Biochemist: The starting design is a nanobody against a RING-type domain-containing protein from Bacteroidota, possibly just one domain of it.

Target: MSQKFVECGQHGKQEMALICTHLAHSVSGDTPLGFHEHDEGDMGRPDAWCDQCNMVLDKAETEDELDEWFTSCDHKIVCVNCWDEVKIQNINTSDE

Nanobody: EVQLVESGGGLVQAGGSLRLSCVASGITYIIRFMAWYRQPPGNERDWVATILNDQIVYADSVKGRFTVSRDNAKNTLYLQMNSLEPEDTATYYCWDYIRNIWGQGTLVTVSS

Numbering runs sequentially along each chain, without an antibody scheme. How does the nanobody sit?

Structural biologist: Every structure and outcome here is a computed prediction, plausible but untested by experiment. In CDR1, Arg32 rests on target Thr71, and Phe33 on target Leu18, Met43 and Phe70. In CDR2, Leu52 lies along target His75, Lys76 and Ile77, with Asn53, Gln55 and Val57 adding contacts. In CDR3, Tyr97 hydrogen-bonds to target Asp47, while Ile98 and Arg99 meet the target helix carrying Asp67. Framework residues Tyr37, Trp47 and Asp60 engage the target's N-terminal region.

Biochemist: What do Gln55Ile and Tyr97His do together?

Structural biologist: That mutant ranks far lower, so the start remains the working design. Gln55 hydrogen-bonds to the backbone of target Ile77, which an isoleucine side chain cannot do. Tyr97 covers target Leu18 and Phe70 while reaching Asp47, and histidine is shorter. Either loss could matter, but the mutant cannot be placed reliably.

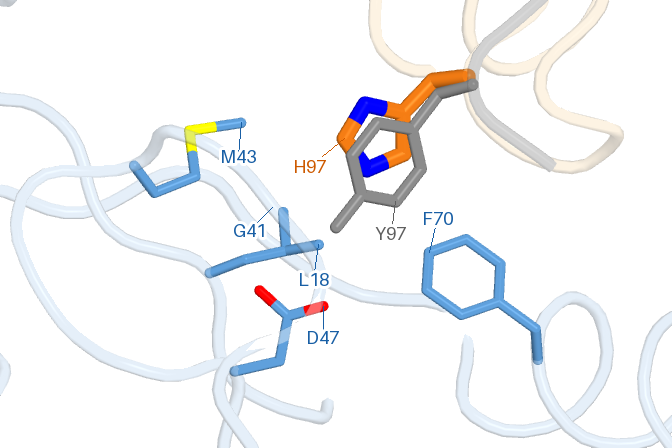
Tyr97His, overlaid on the earlier pose near target Leu18, Asp47 and Phe70, with the old side chain gray, the new one orange and target residues blue. Each close-up shows one of several predicted models, with close polar atoms joined by dashes; the description keeps to bonds found in a majority of the models.

Biochemist: And Arg32Lys, in CDR1?

Structural biologist: The ranking hardly moves, and Arg32 stays. Lysine leans on target Thr71 just as arginine does, and binder Val57 picks up target Ile77. The two long, positive side chains seem interchangeable here.

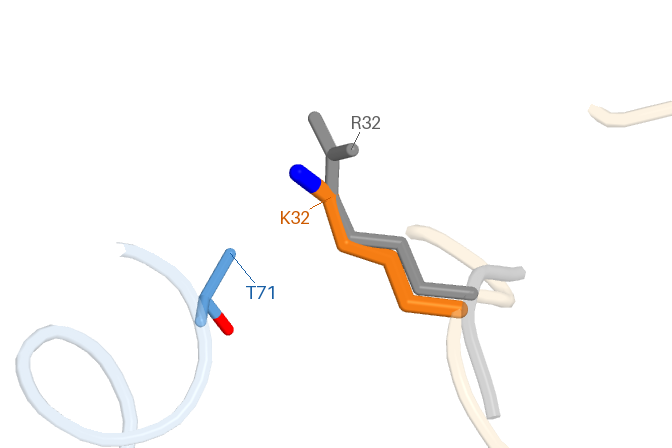
Arg32Lys beside target Thr71.

Biochemist: What about Thr50Lys with Val57Gln, in CDR2?

Structural biologist: The modelled interface deteriorates sharply, and neither is kept. Thr50 only grazes target Met16 and Ile77, while Val57 sits against target Val6 and Met16. Longer polar side chains probably suit that greasy surface poorly, though the mutant has no dependable pose to show which is responsible.

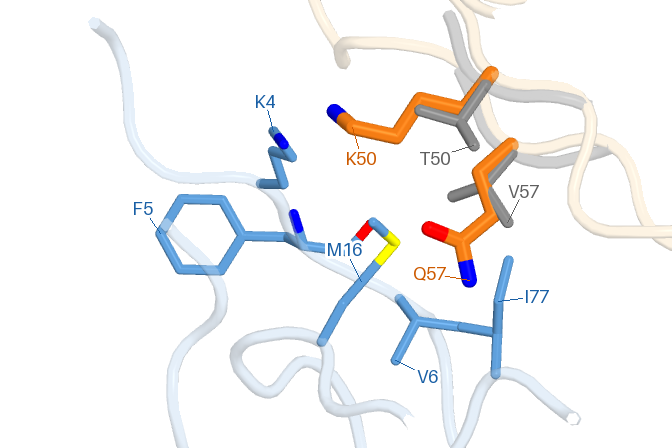
Thr50Lys and Val57Gln, overlaid on the earlier pose near target Val6, Met16 and Ile77.

Biochemist: How does Ile98Leu fare in CDR3?

Structural biologist: It ranks about level and is not adopted. Isoleucine touches target Asp67 and Phe70, whereas leucine keeps only Phe70. Rearranging the hydrocarbon apparently matters little, and neither isomer can pair with the aspartate's charge.

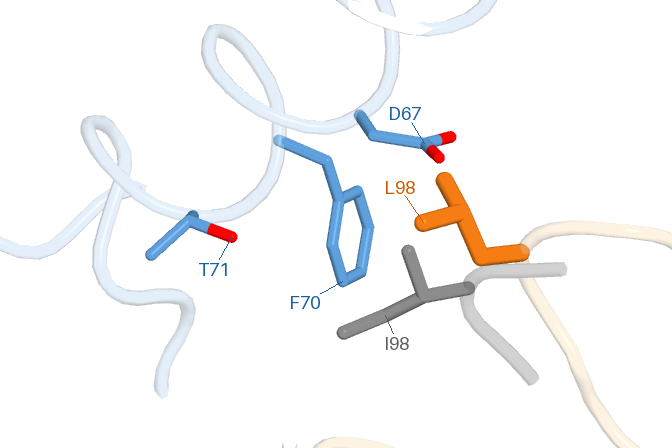
Ile98Leu with target Asp67, Phe70 and Thr71.

Biochemist: And Ile98Arg?

Structural biologist: This mutant ranks higher and becomes the working design. Arginine still lies against target Asp67 and Phe70, and adds salt bridges to Glu63 and Asp67. Binder Tyr97 also settles against target Asp47. The likely advantage is that arginine's stem preserves the packing while its charged tip complements the acidic helix.

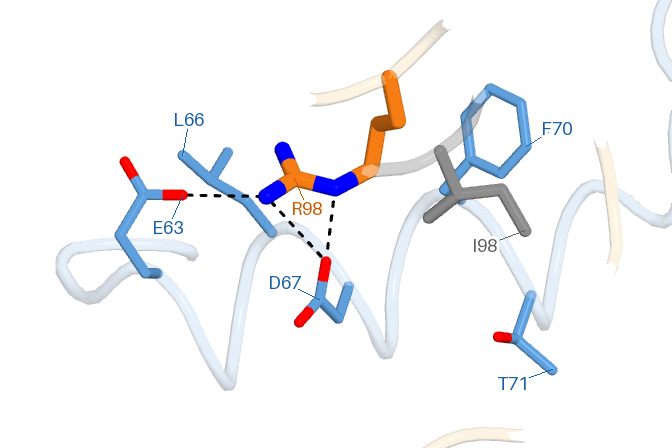
Ile98Arg with target Glu63, Asp67 and Phe70.

Biochemist: What happens with Leu52Tyr and Asn53Arg?

Structural biologist: The ranking falls a long way, so both are discarded. In the working design, Leu52 fits against target His75, Lys76 and Ile77, and Asn53 hydrogen-bonds to target Asp74. Both replacements are bulkier and may crowd this stretch, but no trustworthy arrangement emerges for the mutant.

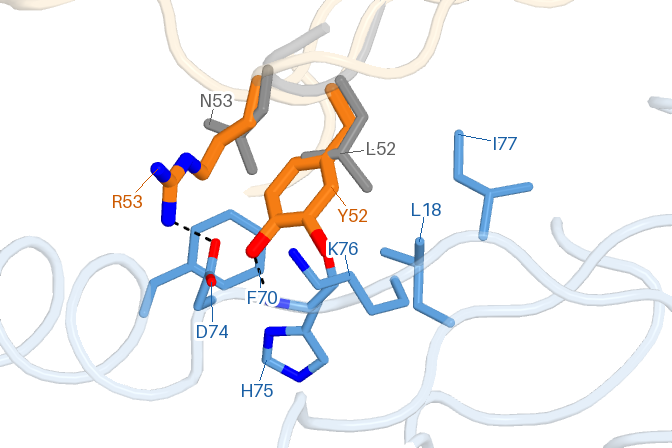
Leu52Tyr and Asn53Arg near target Asp74, His75, Lys76 and Ile77.

Biochemist: Suppose Phe33Lys is combined with Arg98Leu.

Structural biologist: That ranks far lower and is dropped. Lys33 keeps target Leu18 and Phe70 and trades Met43 for a salt bridge to Asp42. Leu98 gives up the bridges to target Glu63 and Asp67, and binder Gln55 loses its backbone hydrogen bond. The missing bridges and a charge beside hydrophobic residues could both contribute.

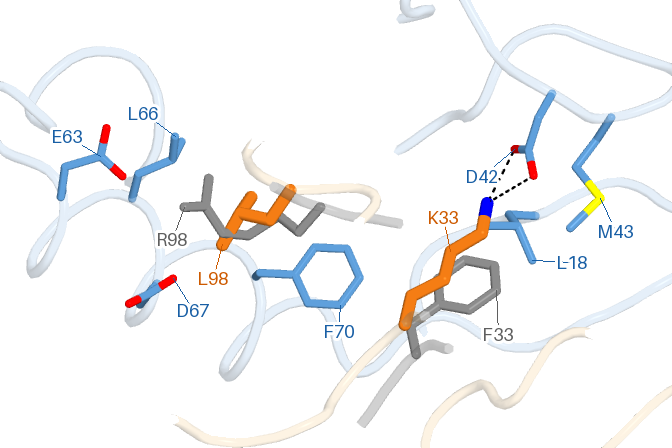
Phe33Lys and Arg98Leu with target Leu18, Asp42, Glu63, Asp67 and Phe70.

Biochemist: What does Arg32Asn do?

Structural biologist: It leaves the ranking essentially unchanged, so arginine remains. In this working design, Arg32 touches target Thr71 and forms a salt bridge with Asp74, while the shorter asparagine merely brushes Phe70 and Thr71. That suggests the bridge is worth little, as is common for ion pairs exposed to water.

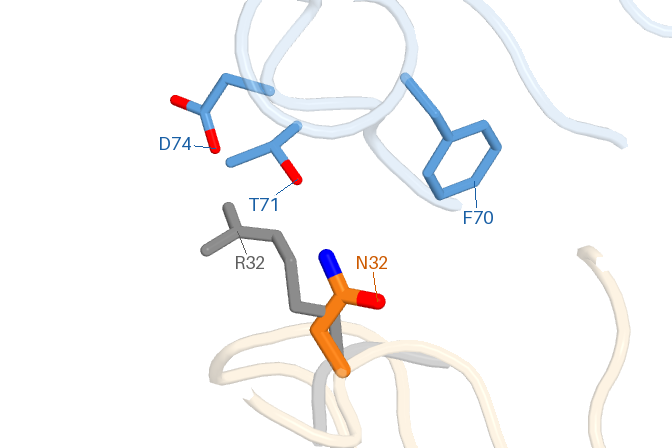
Arg32Asn near target Phe70, Thr71 and Asp74.

Biochemist: And Phe33Leu by itself?

Structural biologist: The modelled interface improves, and Leu33 joins Arg98 in the working design. Leucine keeps target Leu18 and Phe70 but lets go of Met43. A smaller hydrophobic side chain may fit more comfortably, although the contacts alone do not explain the gain.

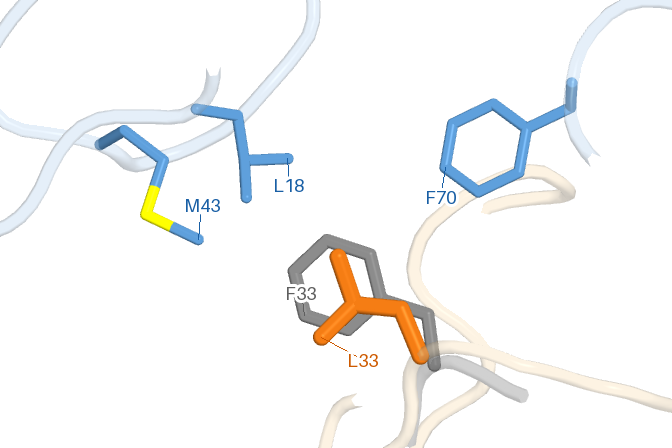
Phe33Leu with target Leu18, Met43 and Phe70.

Biochemist: Earlier in CDR1, what about Tyr29His?

Structural biologist: It ranks much the same, and Tyr29 is retained. Either ring rests on target Asp67. Elsewhere, binder Arg32 gains a hydrogen bond to target Thr71, and binder Tyr97 loses touch with target Phe70. Nothing here seems to require tyrosine specifically.

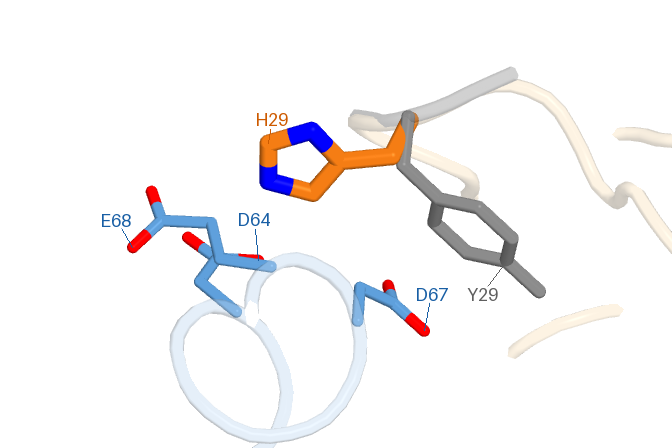
Tyr29His near target Asp64, Asp67 and Glu68.

Biochemist: How about Ile30Asn with Leu52Ile?

Structural biologist: The pair ranks lower and is set aside. Position 30 has no consistent contact with the target before or after. Ile52 holds target His75 and Ile77 but loses Lys76. Branching closer to the backbone may spoil that fit, though an indirect effect of Asn30 on CDR1 cannot be excluded.

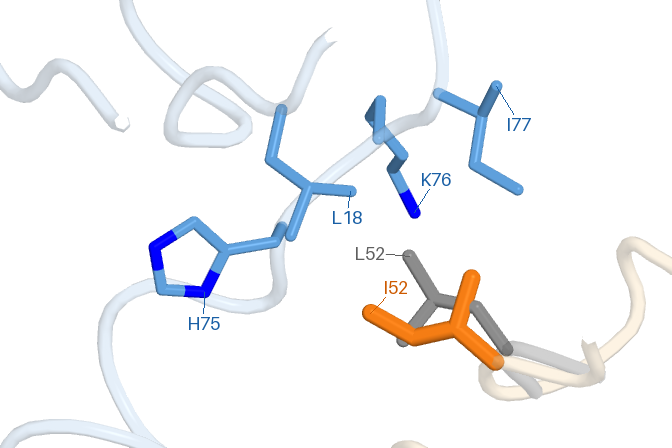
Leu52Ile with target His75, Lys76 and Ile77.

Biochemist: What comes of Tyr97Ile alone?

Structural biologist: The modelled interface deteriorates badly, so Tyr97 stays. The tyrosine lies across target Leu18, Gly41, Met43 and Phe70 and hydrogen-bonds to Asp47. With isoleucine, the nanobody shifts: residue 97 meets target Lys4 instead, and binder Leu33 loses target Leu18 and Phe70. This position appears to anchor the pose, which a short, nonpolar side chain fails to do.

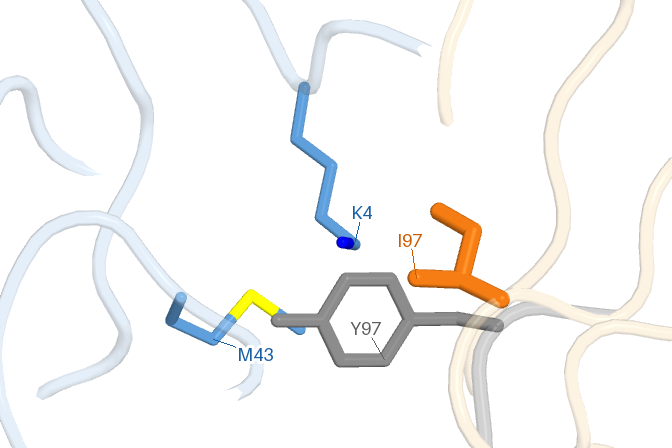
Tyr97Ile with target Lys4 and Met43, the earlier binder overlaid on the mutant's pose.

Biochemist: And Ile30His together with Arg98Tyr?

Structural biologist: This one ranks far lower, and neither mutation is carried forward. Residue 30 still makes no lasting contact. Tyr98 keeps only target Phe70, giving up Leu66 and the salt bridges to Glu63 and Asp67, and some packing elsewhere is lost too. Removing the charge is the likeliest cause, but the mutations are not separated.

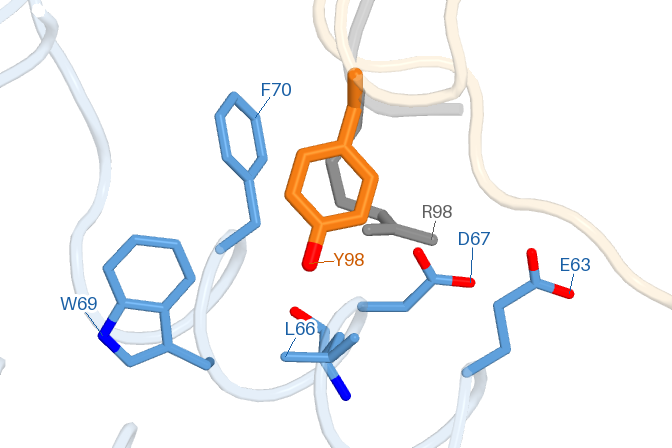
Arg98Tyr with target Glu63, Leu66, Asp67 and Phe70.

Biochemist: What if Tyr29Glu accompanies Tyr97Ile?

Structural biologist: The mutant falls far below the working design and is rejected. It has no reliable placement on the target. Glu29 would bring a negative charge near target Asp67, but Tyr97Ile is already very damaging alone, so the glutamate's share is unknown.

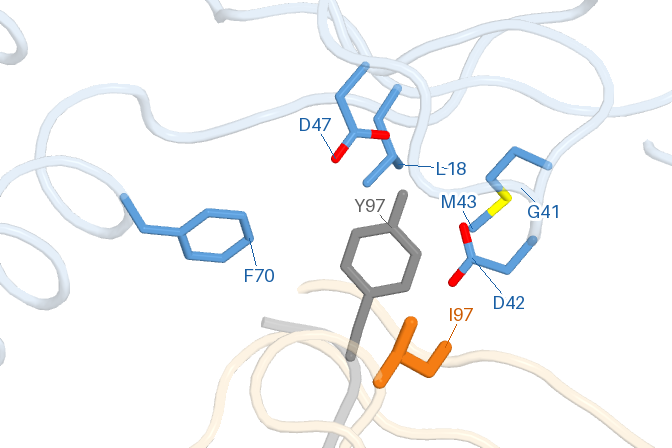
Tyr97Ile near target Leu18, Met43, Asp47 and Phe70.

Biochemist: And Tyr29Arg?

Structural biologist: There is no appreciable change in rank, and tyrosine stays. Arg29 keeps the contact with target Asp67 and forms salt bridges to Asp64 and Asp67, while binder Tyr97 loses target Phe70. The charges match, but the cost of fixing and desolvating a flexible side chain may cancel the benefit.

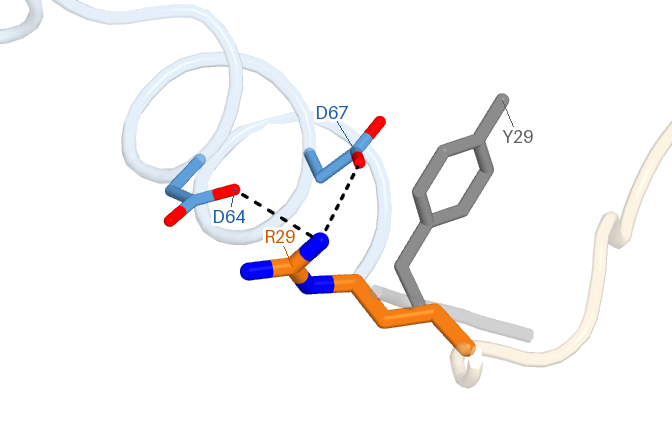
Tyr29Arg beside target Asp64 and Asp67.

Biochemist: How do Ile31Pro and Tyr97Arg fare together?

Structural biologist: They rank higher, and both enter the working design. Arg97 exchanges tyrosine's hydrophobic contacts for salt bridges to target Asp42 and Asp47, and lies against Glu40. Binder Gln55 and Val57 gain packing, while Leu33 loses target Leu18 and Tyr37 loses a hydrogen bond to target Asp42. Like tyrosine, and unlike isoleucine, arginine can reach Asp47 with a polar tip, which may be what counts. Neither residue at 31 steadily touches the target, but proline could stiffen CDR1, so the credit belongs to the pair.

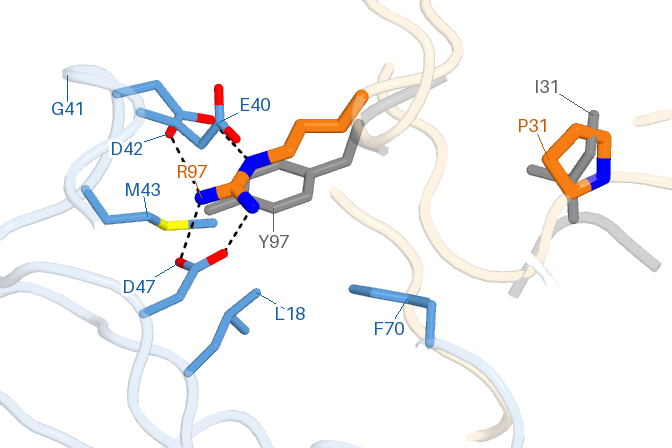
Tyr97Arg and Ile31Pro with target Glu40, Asp42, Asp47 and Phe70.

Biochemist: What about Arg32Leu?

Structural biologist: The ranking holds steady, and Arg32 is kept. Leucine gives up the hydrogen bond to target Thr71 but nestles against both Thr71 and Phe70. Taken with lysine and asparagine, it suggests that this position tolerates quite different chemistries.

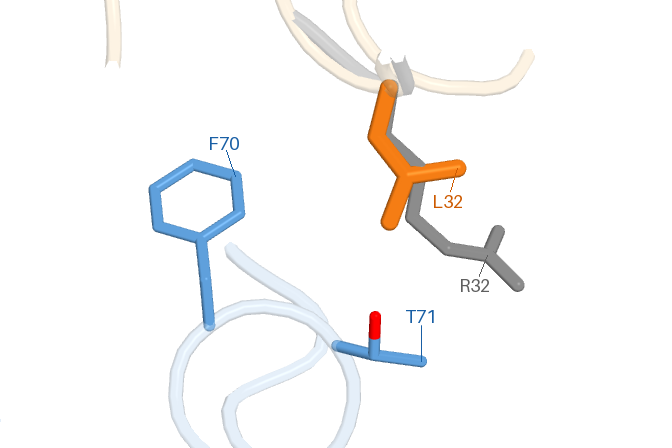
Arg32Leu beside target Phe70 and Thr71.

Biochemist: And Leu52Phe?

Structural biologist: The modelled interface deteriorates greatly, so Leu52 remains. The ring keeps target His75 and Ile77 and reaches Leu18, but loses Lys76. Farther off, binder Trp47 and Arg98 lose packing against target Met16 and Asp67, respectively. The extra bulk may disturb how the nanobody seats, consistent with the earlier mutant containing Tyr52.

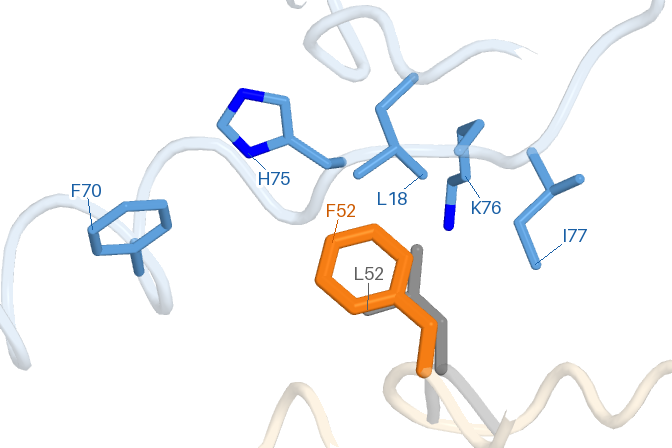
Leu52Phe with target Leu18, His75, Lys76 and Ile77.

Biochemist: Which design is best overall?

Structural biologist: The one carrying Ile31Pro, Phe33Leu, Tyr97Arg and Ile98Arg. It ranks far higher than the start, and its interface is predicted with confidence.

Its sequence is: EVQLVESGGGLVQAGGSLRLSCVASGITYIPRLMAWYRQPPGNERDWVATILNDQIVYADSVKGRFTVSRDNAKNTLYLQMNSLEPEDTATYYCWDRRRNIWGQGTLVTVSS

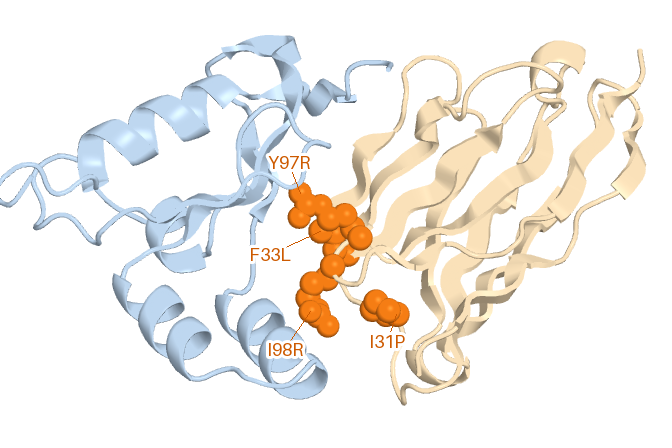
The final complex, with the target pale blue, the binder pale orange and the side chains that differ from the start as orange spheres.

Biochemist: So what does this target want from a binder?

Structural biologist: The predictions favor a positively charged CDR3 facing the target's acidic patches. Arg98 pairs with target Glu63 and Asp67 while covering Phe70, and Arg99 also bridges to Asp67. Position 97 seems to need a long side chain whose polar tip reaches target Asp47, with arginine, accompanied by Pro31, doing best.

Beside those charges, they favor modest hydrophobic residues: leucine at 33 against target Phe70, and leucine at 52 along target His75 to Ile77. The best design also keeps Gln55 bonded to the target backbone, Thr50 and Val57 on target Met16, and the framework contacts of Tyr37, Trp47 and Asp60, though none of these is changed alone.

The predictions disfavor an aromatic ring at 52 and isoleucine at 97. Paired mutations also argue against removing Arg98 or putting long polar residues at 50 and 57. Positions 29 and 32 look permissive, and salt bridges from them bring no clear predicted gain.